# Reading side chains at a minibinder's interface with Peptidase S28

A tryptophan in a loop of the target, Peptidase S28, offers a binder both a broad ring to lean on and a hydrogen bond donor. Our 67-residue helical minibinder is modelled against this residue and the surface around it. All structures and outcomes here are computed predictions, not measurements.

Target sequence: MIDIDPKRTALVLIDLQYGIMRLPTQPYPTADVLARAKDVAANFRAHNAPVVLVHVGWFKDFADAPKGHADAPSRYGSLPEDWQQLDTDLVHDGDIIVLKHQWGAFTGTDLDVQLRRRGIDHIVIGGIITNMGVESTVRHGWEIGYNMTVVEDLCSGLETELHNMAMQKILPKISRVVPCADLNFAL

Starting binder: SLKDVEVIAETIGMQFGLSVDEVIRVFERYLAEVKEALKTAGGEEAERLAQKIRDIQIMLAQLRREQ

Computed backbone of the complex, before any changes:
Amino acid sequence: MIDIDPKRTALVLIDLQYGIMRLPTQPYPTADVLARAKDVAANFRAHNAPVVLVHVGWFKDFADAPKGHADAPSRYGSLPEDWQQLDTDLVHDGDIIVLKHQWGAFTGTDLDVQLRRRGIDHIVIGGIITNMGVESTVRHGWEIGYNMTVVEDLCSGLETELHNMAMQKILPKISRVVPCADLNFAL
Amino acid sequence: SLKDVEVIAETIGMQFGLSVDEVIRVFERYLAEVKEALKTAGGEEAERLAQKIRDIQIMLAQLRREQ
């Protein structure tokens, strides 16, 4: 059970965008994550708590994608025009939109500025992929002083055991890990 | 469609850095799920799932050649 103070708490949703909604995710299909996310976001808005919608994208030449060497490097190819577009029914007036160019949502973005200037010190987070963009963002937020709440059934990925490793072994050390049903507004 | 399957493969490779072997495993699992769904589908849904199976099989053949 998590009691939410709407004056100090924001919802952050990672990469609920058309390109990623196509993925055959586990343990939850992307459609289920999206439906839950719309309900949670509506509840945050109803209590005047901020909703942040993060999406990932690059220039067409990928000049702004990470370039560090890796044993399994990213491969670049042509993507449809709507790949970076957030789900239309998810986005509402007043939502904060953050474009990132890598896994973590804080690096090189105004996410921290948007939250701190609103008096936010608690982040409720969900999205896709659990052990990549979501976990990276949780690790970063915790290290710079946010209270982090990860909503397990608002997250999904490409392999159930990687999702479970993050949710059971990593994220509990740096956040509270709860289902959507445990989110309570404290008024 | 084959375009949708290609977008999945590119998304995995670009955003998430999966190796060819890992992408193959994702598509093998996806193929099994669609085949299972087809067993109880009828009409237009069955036709759509059957086409998706063919598209995934084409993508798997391409990926296996890259190994």

That tryptophan is target W83, and it meets T11 on the binder's first helix. This helix supplies most of the interface, while the second reaches target P24, Q26 and L158. Each design below makes substitutions in the reference, the best binder so far, beginning with the starting sequence.

## 1. E10Q

Binder E10, on the first helix, only grazes target G77, S78 and L79. Does E10Q give better predicted affinity than the reference has?

No, about equal, so E10 stays. Glutamine still brushes target S78 and L79, suggesting that the charge matters little here.

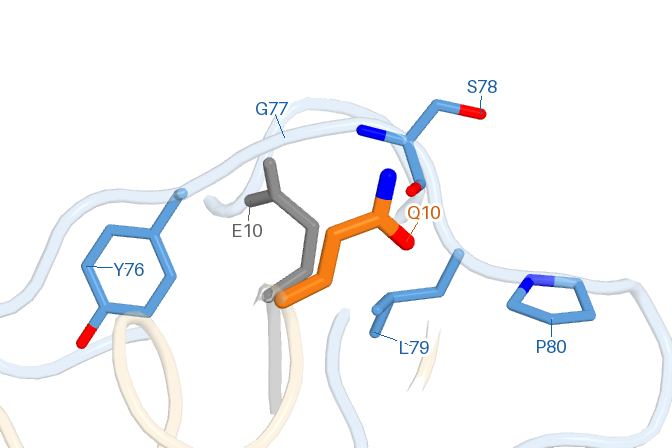
E10Q, with the old side chain in gray, the new one in orange and target residues Y76 through P80 in blue. Here and below, any dashes link polar atoms that lie close in one sampled model; some don't hold up in repeat predictions, and the text doesn't count them.

## 2. I12L

On the same helix, I12 rests against target L23 and L158. Is I12L expected to increase affinity?

Yes, an increase is expected, and this design becomes the reference. Leucine touches the same partners, so contacts alone do not explain the gain. Its shape or its greater preference for helices may help.

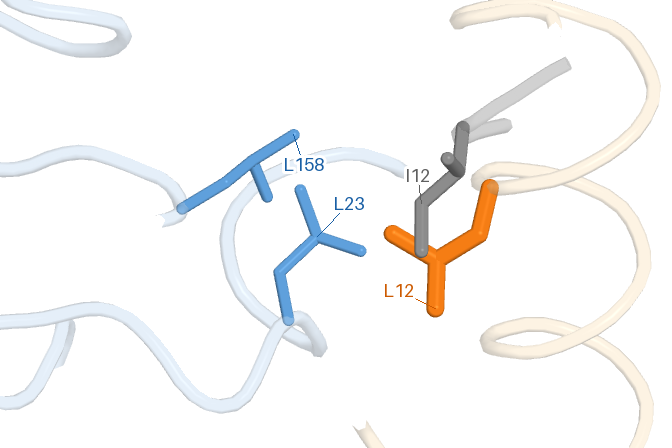
I12L beside target L23 and L158.

## 3. G13F

Binder G13, in the first helix, has no side chain and meets target R75 only lightly. Does G13F strengthen the binder's modelled hold?

Yes, predicted binding is much stronger, and G13F is carried forward. Phenylalanine lies against target R75, with a hydrogen bond between their backbones. Binder Q15 also gains contact with target V56 and a backbone hydrogen bond to W103. Aromatic rings pair well with arginine's flat, charged end, and replacing glycine may also steady the helix.

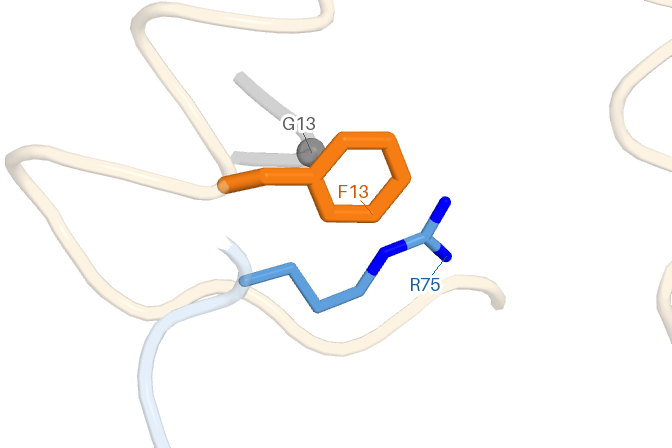
G13F beside target R75.

## 4. I8V and F16K

In the first helix, I8 contacts target R22 and P24, while F16 nestles among target I20, L23, I129 and M132. What is the expected outcome of I8V with F16K?

Probably greatly diminished binding, so neither is kept. Valine loses target P24, lysine trades I20 and L23 for L158, and binder Q15 loses target V56 and W103. A charge among hydrophobic residues is a plausible cause, though the valine may share the blame.

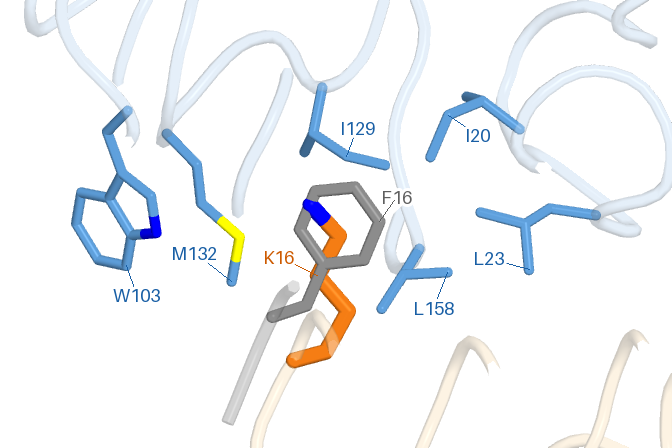
F16K among target I20, L23, W103, I129, M132 and L158.

## 5. M14L

Binder M14, on the first helix, touches target W58, F62, Y76, G77 and L79, and its backbone hydrogen-bonds to S74. Does M14L improve predicted affinity over the reference?

No, it comes out about equal, and the reference stands. Leucine loses the links to target G77 and S74 but retains the aromatic partners and L79, which appears to be enough.

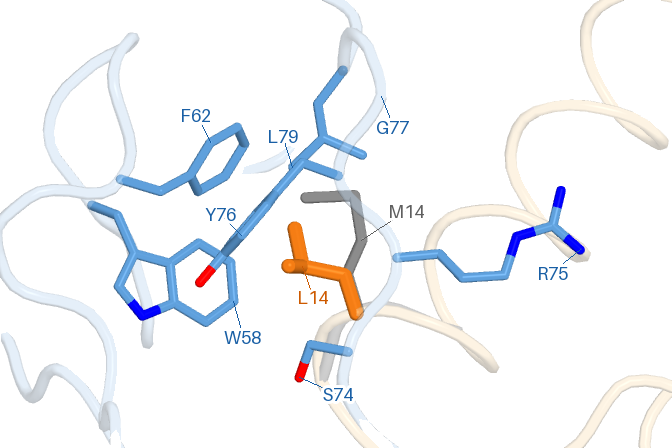
M14L with target W58, F62, S74, Y76, G77 and L79.

## 6. I8W and R29W

Binder I8 sits against target R22 and P24, and R29, on the second helix, against target Q26. Are I8W and R29W together expected to raise affinity?

No; a large decrease is expected, and both are dropped. Binder W8 touches target L23 and P24, and W29 touches P24 and Q26. However, the salt bridge from binder D4 to target R22 disappears, as does the hydrogen bond from binder E33 to target Q26. The bulky rings may crowd out these polar pairs.

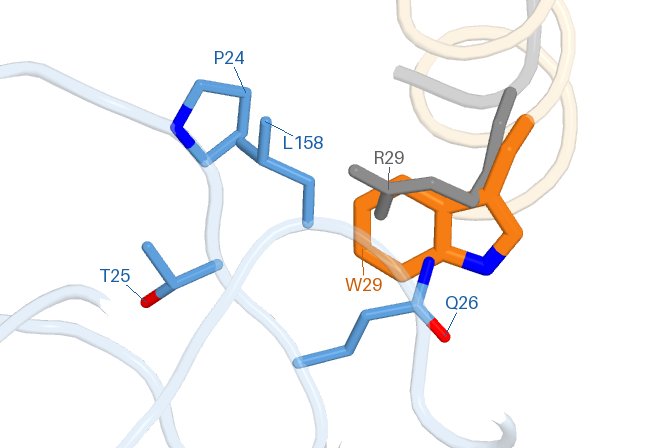
R29W near target P24, T25, Q26 and L158.

## 7. T11N and M14I

Binder T11 touches target L23 and hydrogen-bonds to W83, while M14 lies against the target's aromatic cluster of W58, F62 and Y76. Do T11N and M14I tighten the modelled hold?

No, predicted binding gets far weaker, and the reference stays. Asparagine keeps threonine's partners and adds a hydrogen bond to the backbone of target G19, but isoleucine retains only Y76 and G77. Binder D4, Q15 and F16 lose their links to target R22, W103 and I20, respectively. Isoleucine branches next to the backbone and may fit this helix poorly, although neither substitution is tested alone.

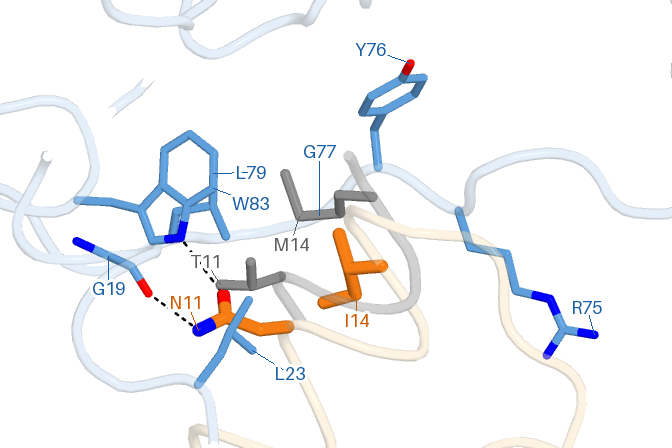
T11N and M14I with target G19, L23, Y76, G77 and W83.

## 8. F16V

The ring of binder F16 spans target I20, L23, I129 and M132. What should we expect from F16V?

Probably diminished binding, so F16 stays. Valine reaches only target M132 and L158. Binder Q15 loses its hydrogen bond to target W103, and binder L18 parts from target L158. Valine is hydrophobic but seems too small for this pocket.

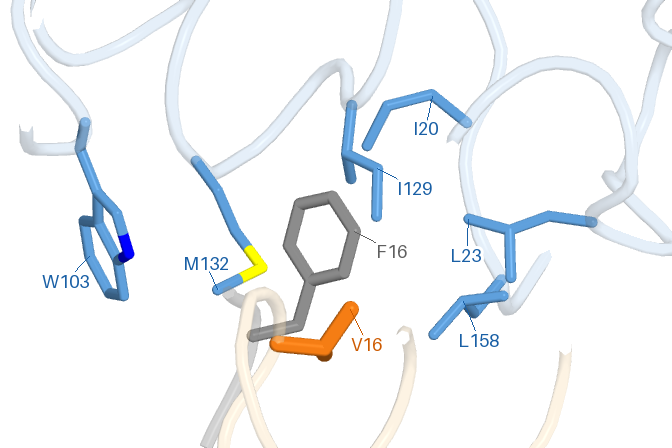
F16V among target I20, L23, I129, M132 and L158.

## 9. M14T

Binder M14 reaches the target's aromatic cluster along with G77 and L79. Does M14T give better predicted affinity than the reference?

No, far poorer, and it is set aside. Threonine adds hydrogen bonds to the backbone of target R75 and G77 but loses W58 and L79. Binder Q15 loses its bond to target W103, though F16 picks up target L158. Threonine branches like isoleucine, which strengthens the suspicion that this shape is unwelcome here.

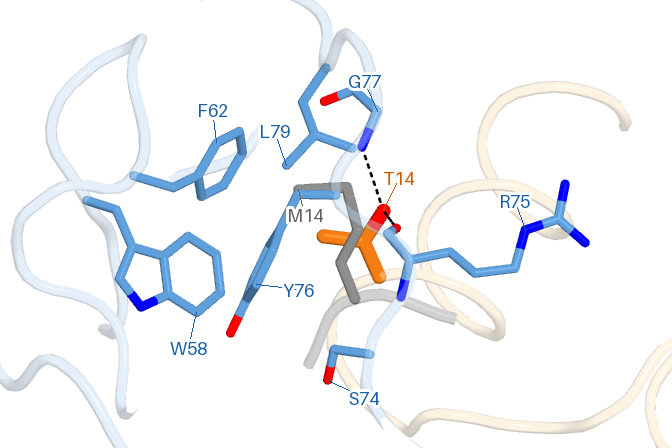
M14T with target W58, F62, R75, Y76, G77 and L79.

## 10. D4E and E33S

Binder D4, on the first helix, forms a salt bridge with target R22, and E33, on the second, hydrogen-bonds to target Q26. Is D4E with E33S expected to increase affinity?

No; little change is expected, and neither is adopted. Binder E4 only skims target R22, and S33 has no lasting partner. A new salt bridge between binder R29 and target E159 may offset those losses.

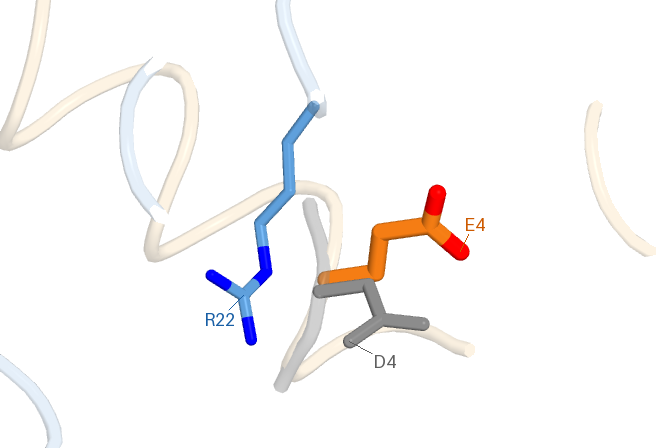
D4E beside target R22.

## 11. V26I

On the second helix, V26 just reaches target P24. Does V26I strengthen the modelled grip?

No, predicted binding stays roughly where it was, and V26 remains. Isoleucine settles against target L158, perhaps adding little because binder L12 and L18 already contact it.

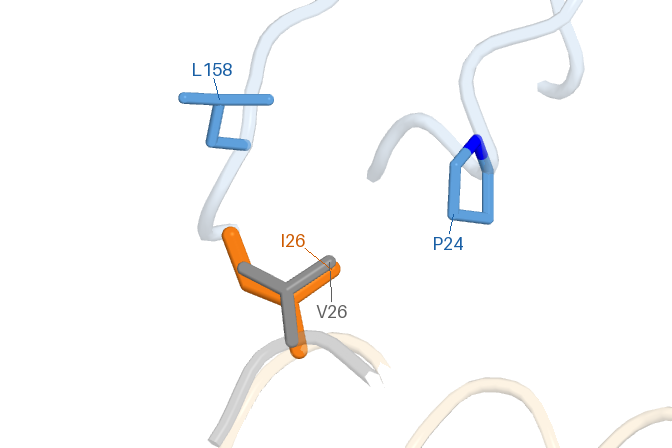
V26I with target P24 and L158.

## 12. T11M and L12W

Binder T11 and L12 share target L23, with T11 also hydrogen-bonding to W83 and L12 touching L158. What is the expected outcome of T11M with L12W?

Probably much weaker binding, so the reference is unchanged. Methionine adds target I20 and tryptophan adds I129, but the hydrogen bond to W83 is gone and binder F16 loses target I20. The missing bond, crowding or both could be responsible.

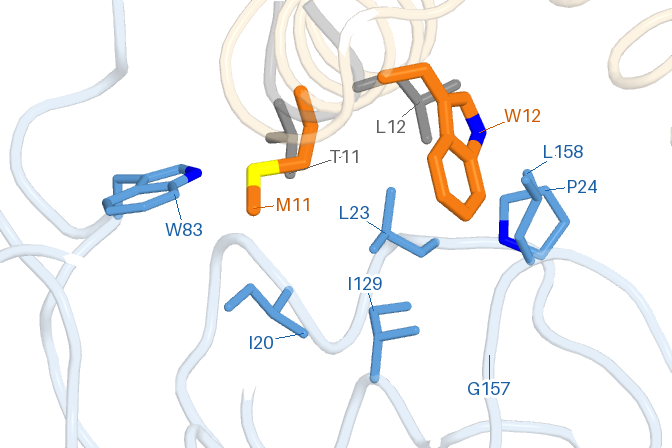
T11M and L12W among target I20, L23, W83, I129 and L158.

## 13. F13Y

Binder F13 lies against target R75, their backbones hydrogen-bonded. Does F13Y give better predicted affinity than the reference?

No, about equal, so F13 is retained. Tyrosine also rests on target R75, with a different hydrogen bond replacing the one between backbones. The shared ring is probably what counts.

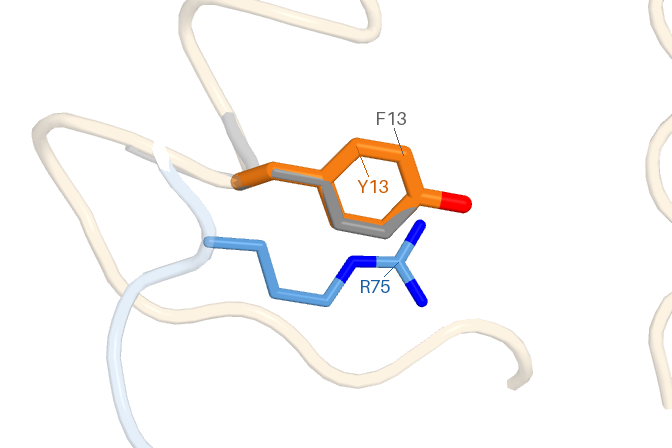
F13Y beside target R75.

## 14. M14A and F16Y

Binder M14 contacts the target's aromatic cluster, and F16 occupies the pocket lined by target I20, L23, I129 and M132. Is M14A with F16Y expected to increase affinity?

Yes, an increase is expected, and both enter the reference. Alanine keeps target W58, Y76 and the bond to S74, gives up F62, G77 and L79, and gains a backbone hydrogen bond with R75. Tyrosine keeps the pocket contacts except I20, while binder Q15 loses target W83.

The contacts do not readily explain the gain. Alanine may favor the helix while tyrosine preserves the ring, but neither can be credited separately.

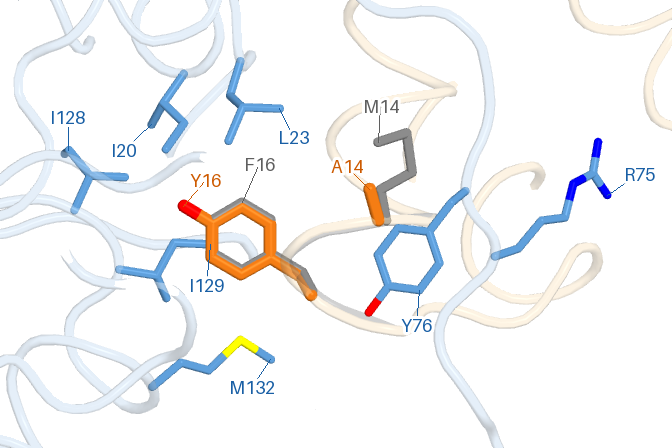
M14A and F16Y with target L23, R75, Y76, I129 and M132.

## 15. Y16S and E33L

Binder Y16 touches target L23, I129 and M132, and E33 hydrogen-bonds to target Q26. Do Y16S and E33L strengthen the modelled hold?

No, predicted binding weakens sharply, and both are discarded. Serine reaches only target M132, and leucine finds no steady partner. An underfilled pocket would agree with the F16V result, though the lost hydrogen bond may contribute.

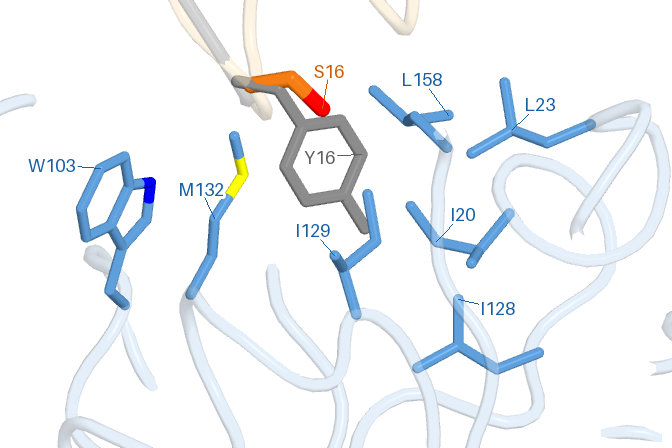
Y16S among target I20, L23, I129, M132 and L158.

## What the target wants

The best design overall carries I12L, G13F, M14A and F16Y. It is predicted to bind far better than the start, with a confidently modelled interface.

Final binder: SLKDVEVIAETLFAQYGLSVDEVIRVFERYLAEVKEALKTAGGEEAERLAQKIRDIQIMLAQLRREQ

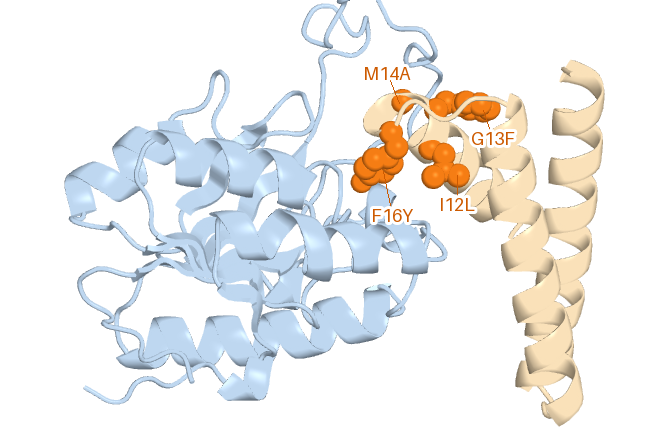
The final complex, with the target in pale blue, the binder in pale orange and the side chains that differ from the start as orange spheres.

The predictions favor an interface carried by the binder's first helix: leucine at 12 against target L23 and L158, an aromatic ring at 13 against target R75, and another at 16 against target L23, I129 and M132. Position 14 accepts methionine, leucine or, alongside Y16, alanine. The best design also keeps polar links from binder D4, T11, Q15 and E33 to target R22, W83, W103 and Q26, respectively, although D4 and E33 can change together at little predicted cost.

The predictions disfavor small or charged side chains at binder position 16, branching next to the backbone at 14, and extra bulk at 8 and 29 or at 11 and 12. Of these warnings, only F16V and M14T rest on single substitutions; the others are inferred from pairs.